Variants of a minibinder against a bacterial DUF35 domain-containing protein

The target is a DUF35 domain-containing protein from bacteria.

Target sequence: MEKSILGYKCTKCAQVHYPNRTLCRKCGHNEFTTLPLPKSGKLLTFTHLYTLPADFEVTSIGLGIVELDGGTRITGQLEIEKPEIGMKVRGDVKMVRNDGYNNYYGMVFYRA

Starting binder sequence: GYRARQLHPPNSLELKGGEVAYLFAFQVVDGDEIQEAIVLPIYNKKTRRIEADVWVLDSYGNLYEIMDYNSKLFKFLVAEARRIIEQ

The predicted pose of the binder on its target:
Amino acid sequence: MEKSILGYKCTKCAQVHYPNRTLCRKCGHNEFTTLPLPKSGKLLTFTHLYTLPADFEVTSIGLGIVELDGGTRITGQLEIEKPEIGMKVRGDVKMVRNDGYNNYYGMVFYRA
Amino acid sequence: GYRARQLHPPNSLELKGGEVAYLFAFQVVDGDEIQEAIVLPIYNKKTRRIEADVWVLDSYGNLYEIMDYNSKLFKFLVAEARRIIEQ
């Protein structure tokens, strides 16, 4: 079954989050309802993180804020060679990399 | 405690409604531990409220989002971003 993208809406202040979390980042409330989120949007800003050089082969990890087609803003990793502010992007939920402790799933954005 | 240095000047993007999206990249030092952190605040110029996501890249290359907004590191990084925005 392909994973769906669900937003998590605070029942007190209506702030929408992705991914799920224990507390609302706006008001601190601890209950959420779910709603579907679109997988496409535009890239608002981004950066690249560089790993420490001695122990790793990865040269950079892209990270950015995306405004999804509906207005919800979320943060995700980028698999985009030349990201540009304002570009159209499409997201997918993928297992993000780690060094063998746990498998983590997160949103990864690609050029649309 | 924590200390932070900016790795580069922050990015900013004006949004509708008096909000500004920022991206801060910090080196964070806690004793002998050094990590990189990205703070992605949305700052409301009218209310001076911040809503932020915070990501950490640890010395093992693991990238994770801080999900506990009560953590000392989260609070420290958001406060550092606010200080820079409002200086």

All structures and effects on binding given here are a computational model's estimates, presumably reasonable but not measured.

1. L13K replaces Leu13 on binder strand 2, which rests against target Leu44. Predicted binding is unaffected, and the starting binder remains the parent sequence. Lys13 keeps the contact and also reaches target Ile85, so its long aliphatic stem probably stands in for leucine.

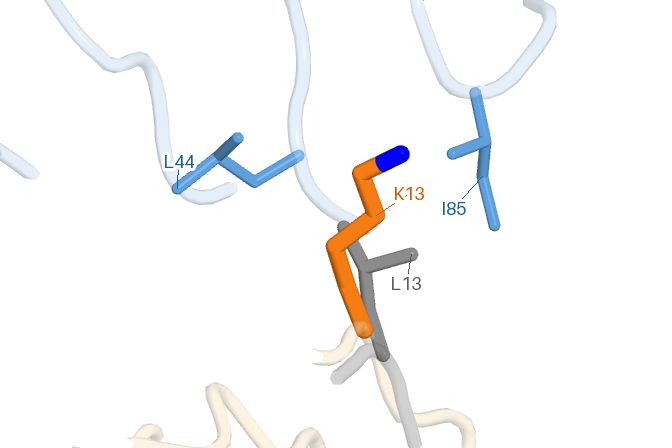
L13K beside target Leu44 and Ile85, with the old side chain gray, the new one orange and target residues blue. Throughout, dashed lines are the polar contacts of just the one model drawn; the discussion ignores those that don't recur across predictions.

2. G61F+Y69M changes binder Gly61 on strand 6, which grazes target Thr51, Phe56 and Ile61, and binder loop residue Tyr69, which hydrogen-bonds to target Arg21 and lies against Arg21 and Arg25. Against the parent sequence, the pair is predicted to be weaker and is dropped. The model cannot place this variant reliably. Crowding by the phenyl ring or loss of the tyrosine contacts could each be responsible.

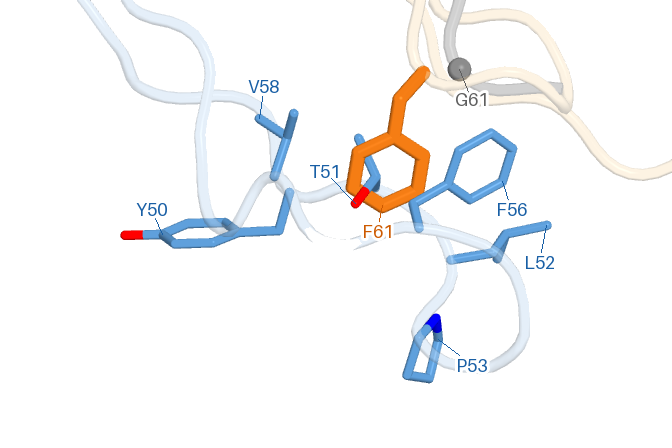
G61F laid onto the parent's pose, near target Tyr50, Thr51, Pro53 and Phe56.

3. Y60V alters a binder loop tyrosine that only brushes target Phe56. The model sees it as a non-event for binding, so it is not kept. Val60 makes the same faint contact, suggesting that the ring contributes little.

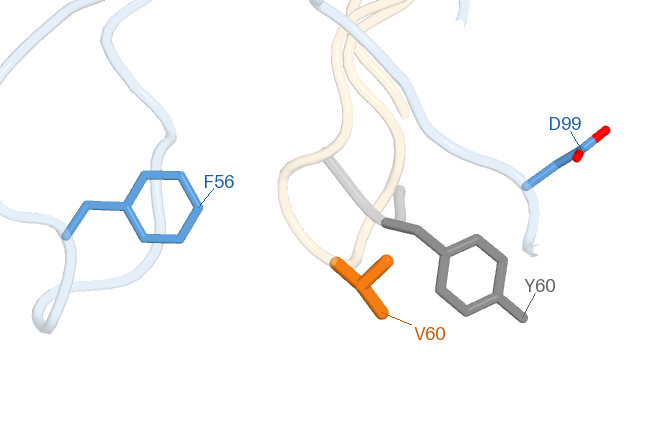
Y60V near target Phe56 and Asp99.

4. N62L replaces Asn62 on binder strand 6, in marginal contact with target Asn98. The variant brings no predicted gain or loss, and the parent sequence stands. Leu62 settles against target Arg97 and Tyr104, but these added contacts apparently count for little.

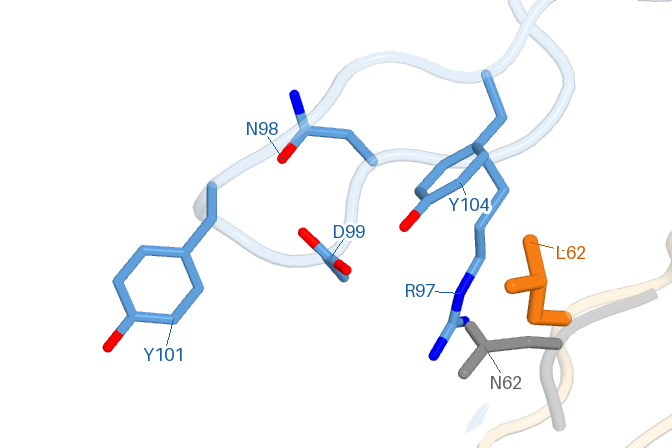
N62L among target Arg97, Asn98 and Tyr104.

5. Y69W enlarges the binder tyrosine that lies along target Arg21 and Arg25 and hydrogen-bonds to the former. With it installed, the binder is expected to be equivalent, so Tyr69 stays. Trp69 loses the hydrogen bond but covers both arginines. An aromatic face against these cationic side chains may matter more than the hydroxyl.

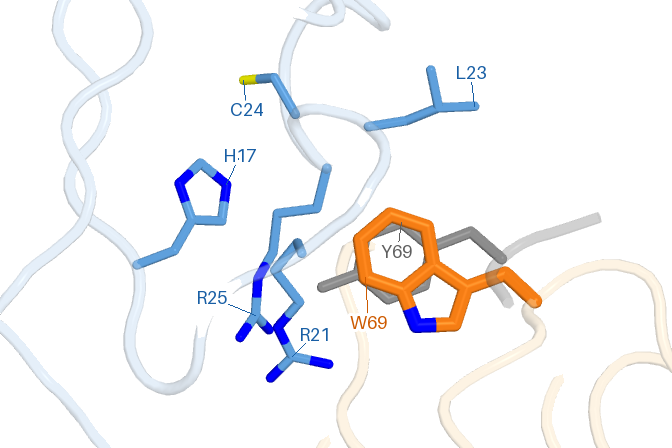
Y69W beside target Arg21 and Arg25.

6. E19D shortens Glu19 on binder strand 3, the salt-bridge partner of target Arg73. The modelled interface is likely equal to that of the parent sequence, which is retained. Asp19 forms the same bridge, so either acid seems able to reach.

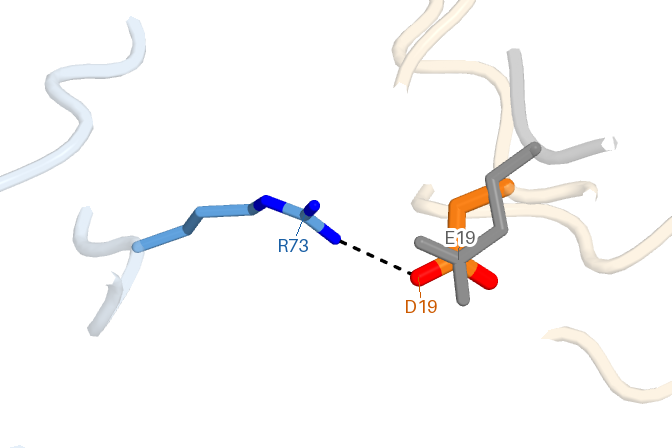
E19D facing target Arg73.

7. Here L23Y is examined, on binder strand 3, where leucine sits against target strand residues Thr45, Phe46 and Thr47. Predicted binding is diminished, and the swap is discarded. No dependable pose emerges. A plausible reading is that tyrosine is too bulky to let the two strands lie close together.

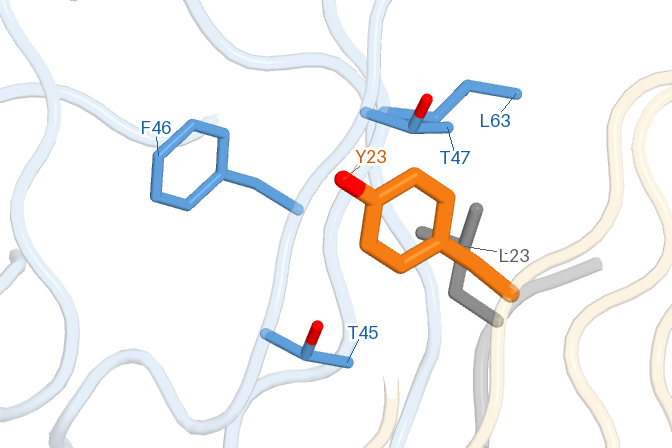
L23Y by target Thr45, Phe46, Thr47 and Leu63.

8. D53N+Y60N changes Asp53 on binder strand 5, which forms salt bridges with target Arg21 and Arg25 and a hydrogen bond with Thr75, along with binder Tyr60, at the edge of target Phe56. Compared with the parent sequence, computed binding is weaker, and neither swap is kept. The variant's placement is uncertain. Since position 60 tolerates valine, the lost charge at 53 is the likelier cause, though it is not tested alone.

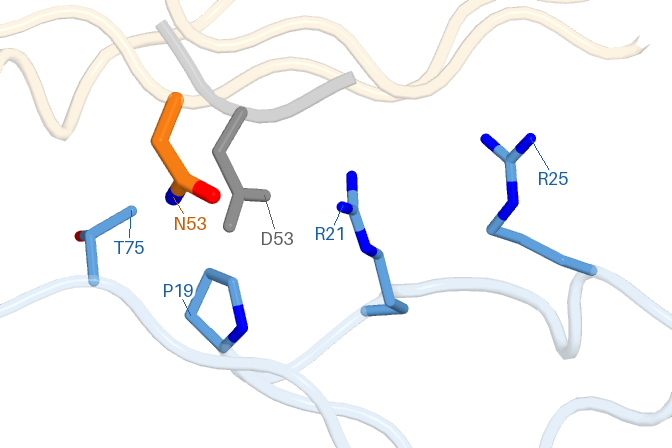
D53N with target Pro19, Arg21, Arg25 and Thr75.

9. H8R replaces a binder loop histidine that hydrogen-bonds to target Thr47. As the model sees it, this is a large gain for binding, and the variant becomes the parent sequence. Arg8 keeps that bond and adds one to the backbone of target His48. Elsewhere, binder Glu36 meets target Leu49, and binder Trp55 hydrogen-bonds to target Thr75. That last bond also appears in the neutral variants 1 and 6, so arginine's longer reach and extra donors are the more likely explanation.

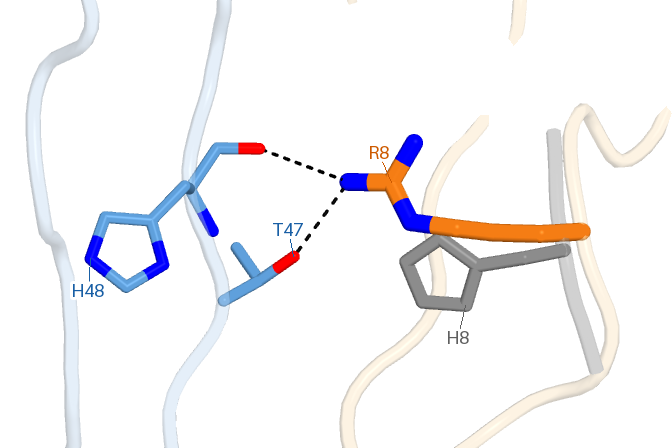
H8R next to target Thr47 and His48.

10. L15D+R49D puts acids in place of binder Leu15 on strand 2, which contacts target Leu44 and Arg73, and binder Arg49 on strand 5, which skims target Lys26. This variant is one to drop, predicted to bind far worse. Asp15 pairs with target Arg73, Asp49 has no stable partner, and the binder shifts. Binder Glu19 trades target Arg73 for Arg25, while binder Asp53 loses its own bridge to that arginine. The added negative charge seems to rearrange the salt bridges unfavorably, but the two swaps cannot be separated.

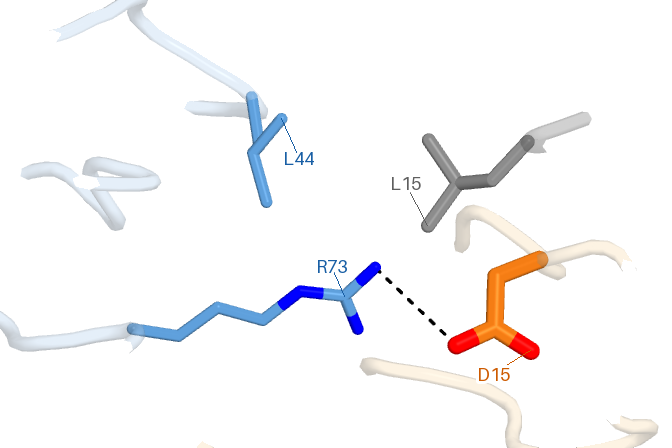
L15D beside target Leu44 and Arg73.

11. W55H+M67D alters Trp55 on binder strand 5, which lies on target Leu63 and Thr75 and hydrogen-bonds to the threonine, and binder loop residue Met67, which touches target Pro19 and Arg21. With both installed, the binder is expected to be far inferior, and the pair is rejected. His55 keeps the same neighbors without the hydrogen bond, Asp67 makes no lasting contact, and the bridge from binder Glu19 to target Arg73 disappears. Lost nonpolar surface at either site could contribute.

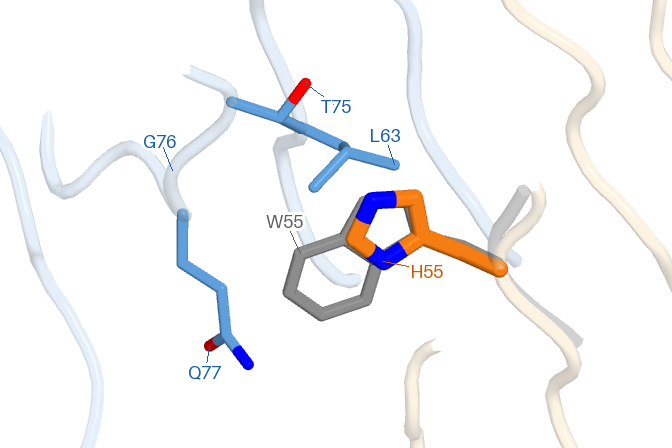
W55H over target Leu63, Thr75, Gly76 and Gln77.

12. W55Y changes only that binder tryptophan on target Leu63 and Thr75. The predicted interface is likely much worse than the parent's, so Trp55 stays. Tyr55 touches both residues but lacks the hydrogen bond, while binder Leu40 and Leu57 lose contact with target Thr75 and Leu49, respectively. The indole probably offers a breadth and a donor position that tyrosine cannot match.

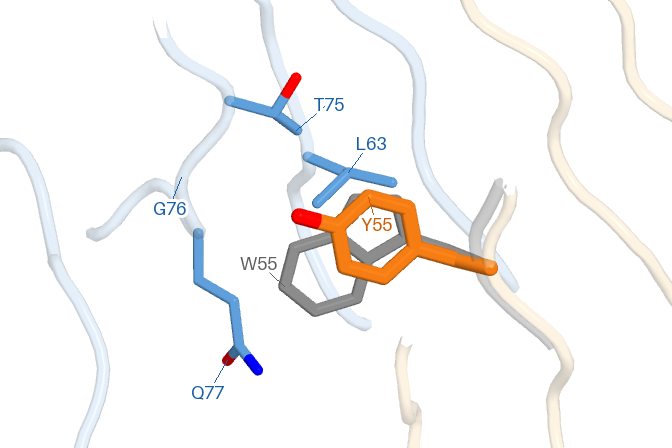
W55Y with target Leu63, Thr75, Gly76 and Gln77.

13. Here Q35F is examined, at a glutamine on binder strand 4 with no consistent target contact. Modelled binding is unaffected, and the swap is not carried forward. Phe35 finds no partner either, presumably because the position lies outside the interface.

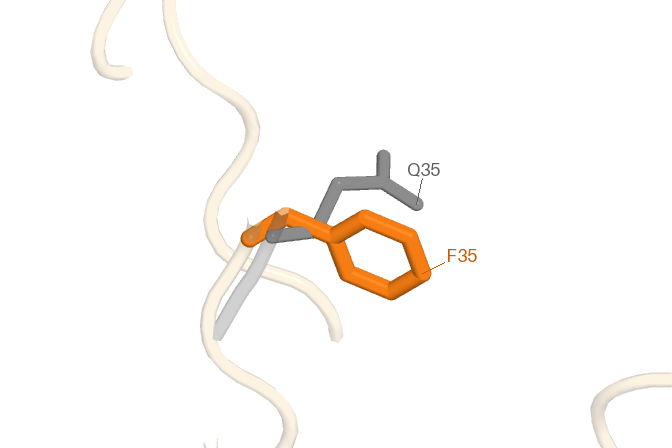
Q35F, with no target residue near enough to draw.

14. E51D+W55L changes two residues on binder strand 5: Glu51, which leans on target Arg25 and Lys26, and Trp55, over target Leu63 and Thr75. Against the parent sequence, the pair is predicted to be far weaker and is set aside. The model settles on no trustworthy arrangement. Given variant 12, losing the indole could suffice, although the shorter acid may contribute.

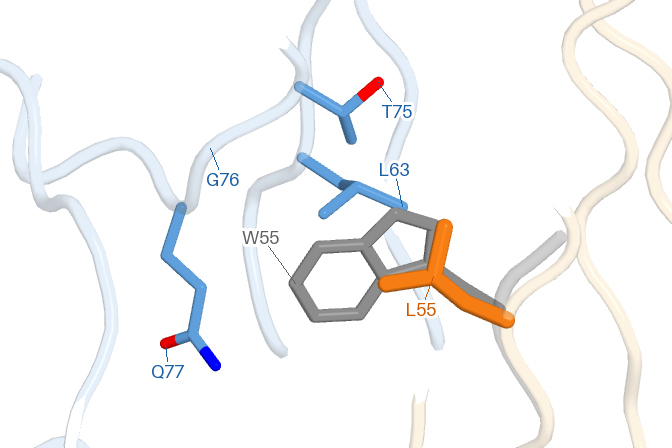
W55L near target Leu63, Thr75, Gly76 and Gln77.

15. W55Y+L63F combines the tyrosine swap over target Thr75 with a change at binder Leu63, on strand 6, which contacts target Ile61 and Gln77. In the model's view, this is a large loss for binding, and the parent sequence is unchanged. There is no reliable pose to inspect. Phenylalanine evidently fails to make up for the missing tryptophan, and its own effect is unknown.

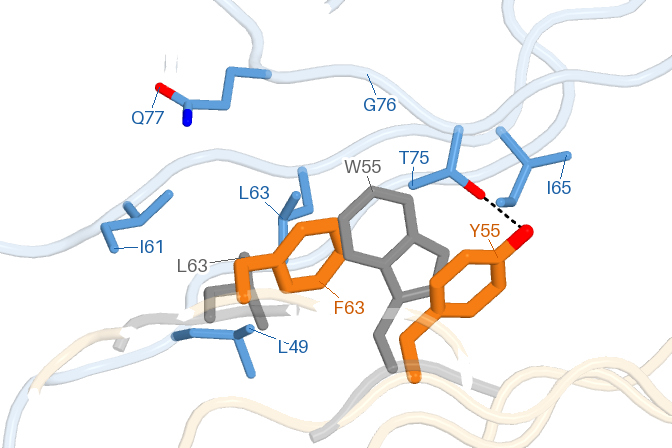
W55Y+L63F among target Ile61, Leu63, Thr75 and Gln77.

16. L23S+M67S puts serines at binder Leu23, against target Thr45 through Thr47, and binder Met67, against target Pro19 and Arg21. The variant shows no predicted gain or loss and is not adopted. Ser23 keeps its neighbors and hydrogen-bonds to target Thr45 and the Phe46 backbone, while Ser67 scarcely reaches target Arg21. Binder Arg8 also loses its bond to target Thr47, so gains and losses may cancel.

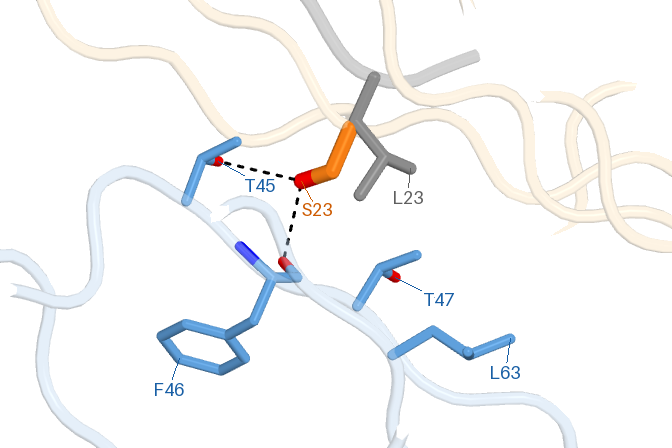
L23S beside target Thr45, Phe46 and Thr47.

17. L23A+I38A trims binder Leu23, on that same target strand, and Ile38 on binder strand 4, which contacts target Thr47, Leu49 and Leu63. With both alanines installed, the binder is predicted to be superior, and it becomes the parent sequence. Ala23 still touches target Thr45 through Thr47, while Ala38 retains only target Leu49. Binder Asn11 now bonds to target Thr45 through its backbone, binder Glu36 bonds to the target Tyr50 backbone, and binder Ile42 reaches target Ile65. Smaller side chains may let the sheets seat more snugly, though neither swap can be credited alone.

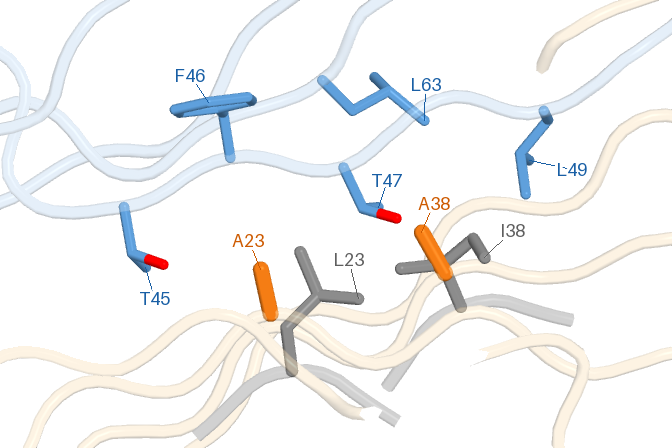
L23A+I38A facing target Thr45, Phe46, Thr47, Leu49 and Leu63.

18. Y22F removes the hydroxyl from Tyr22 on binder strand 3, in glancing contact with target Thr45 and Ile65. The computed interface is likely on a par with the parent's, and Tyr22 is retained. Phe22 is just as peripheral, suggesting little role for the hydroxyl at the interface.

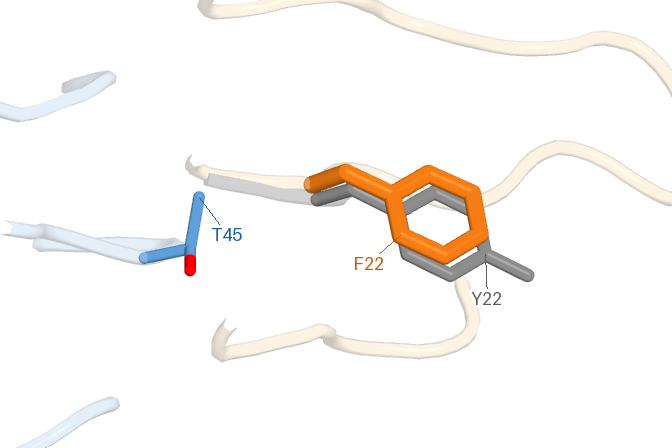
Y22F near target Thr45.

19. Here E36Q is examined, on binder strand 4, where glutamate touches target Leu49 and hydrogen-bonds to the Tyr50 backbone. Predicted binding is unaffected, so Glu36 stays. Gln36 preserves both interactions, which apparently need no charge.

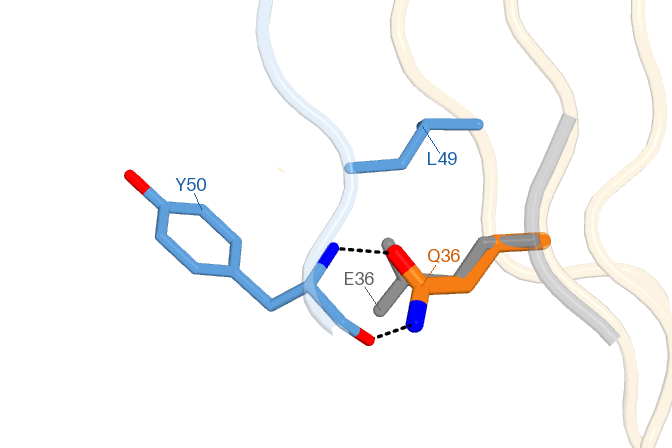
E36Q beside target Leu49 and Tyr50.

The best design overall is variant 17, which carries H8R+L23A+I38A. It is predicted to bind far better than the starting binder, and its interface is modelled with confidence.

Final binder sequence: GYRARQLRPPNSLELKGGEVAYAFAFQVVDGDEIQEAAVLPIYNKKTRRIEADVWVLDSYGNLYEIMDYNSKLFKFLVAEARRIIEQ

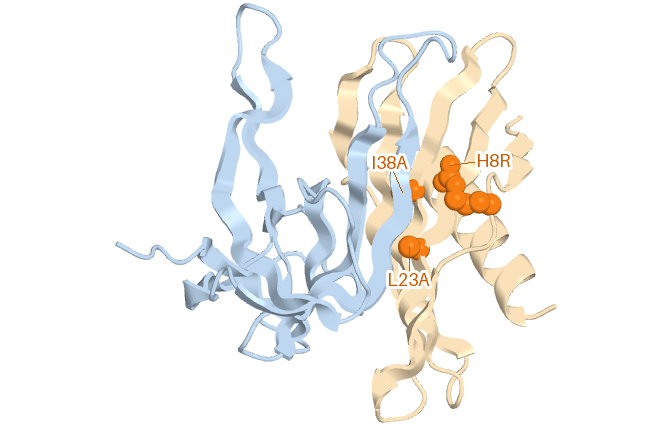
The whole final complex, with the target pale blue, the binder pale orange and side chains that differ from the start as orange spheres.

The predictions favor a binder sheet that fits closely against the target's strands. Arginine at binder position 8 bonds to target Thr47 and the His48 backbone, and tryptophan at 55 covers target Leu63 and bonds to Thr75. The alanine pair at 23 and 38 suits the target stretch from Thr45 to Leu49, while binder Leu13, Leu15, Leu40, Ile42, Leu57 and Leu63 supply the surrounding nonpolar contacts. The target's arginines are met by an acid of either length at binder position 19 for Arg73, and by binder Asp53, Glu65 and an aromatic ring at 69 for the patch around Arg21 and Arg25.

The predictions argue most directly against replacing binder Trp55 or placing a large ring at 23. Paired swaps also suggest, less firmly, avoiding a neutral residue at 53, acids at 15 and 49, and phenylalanine at 61 together with methionine at 69. The single swaps at binder positions 13, 22, 35, 36, 60 and 62 make little predicted difference.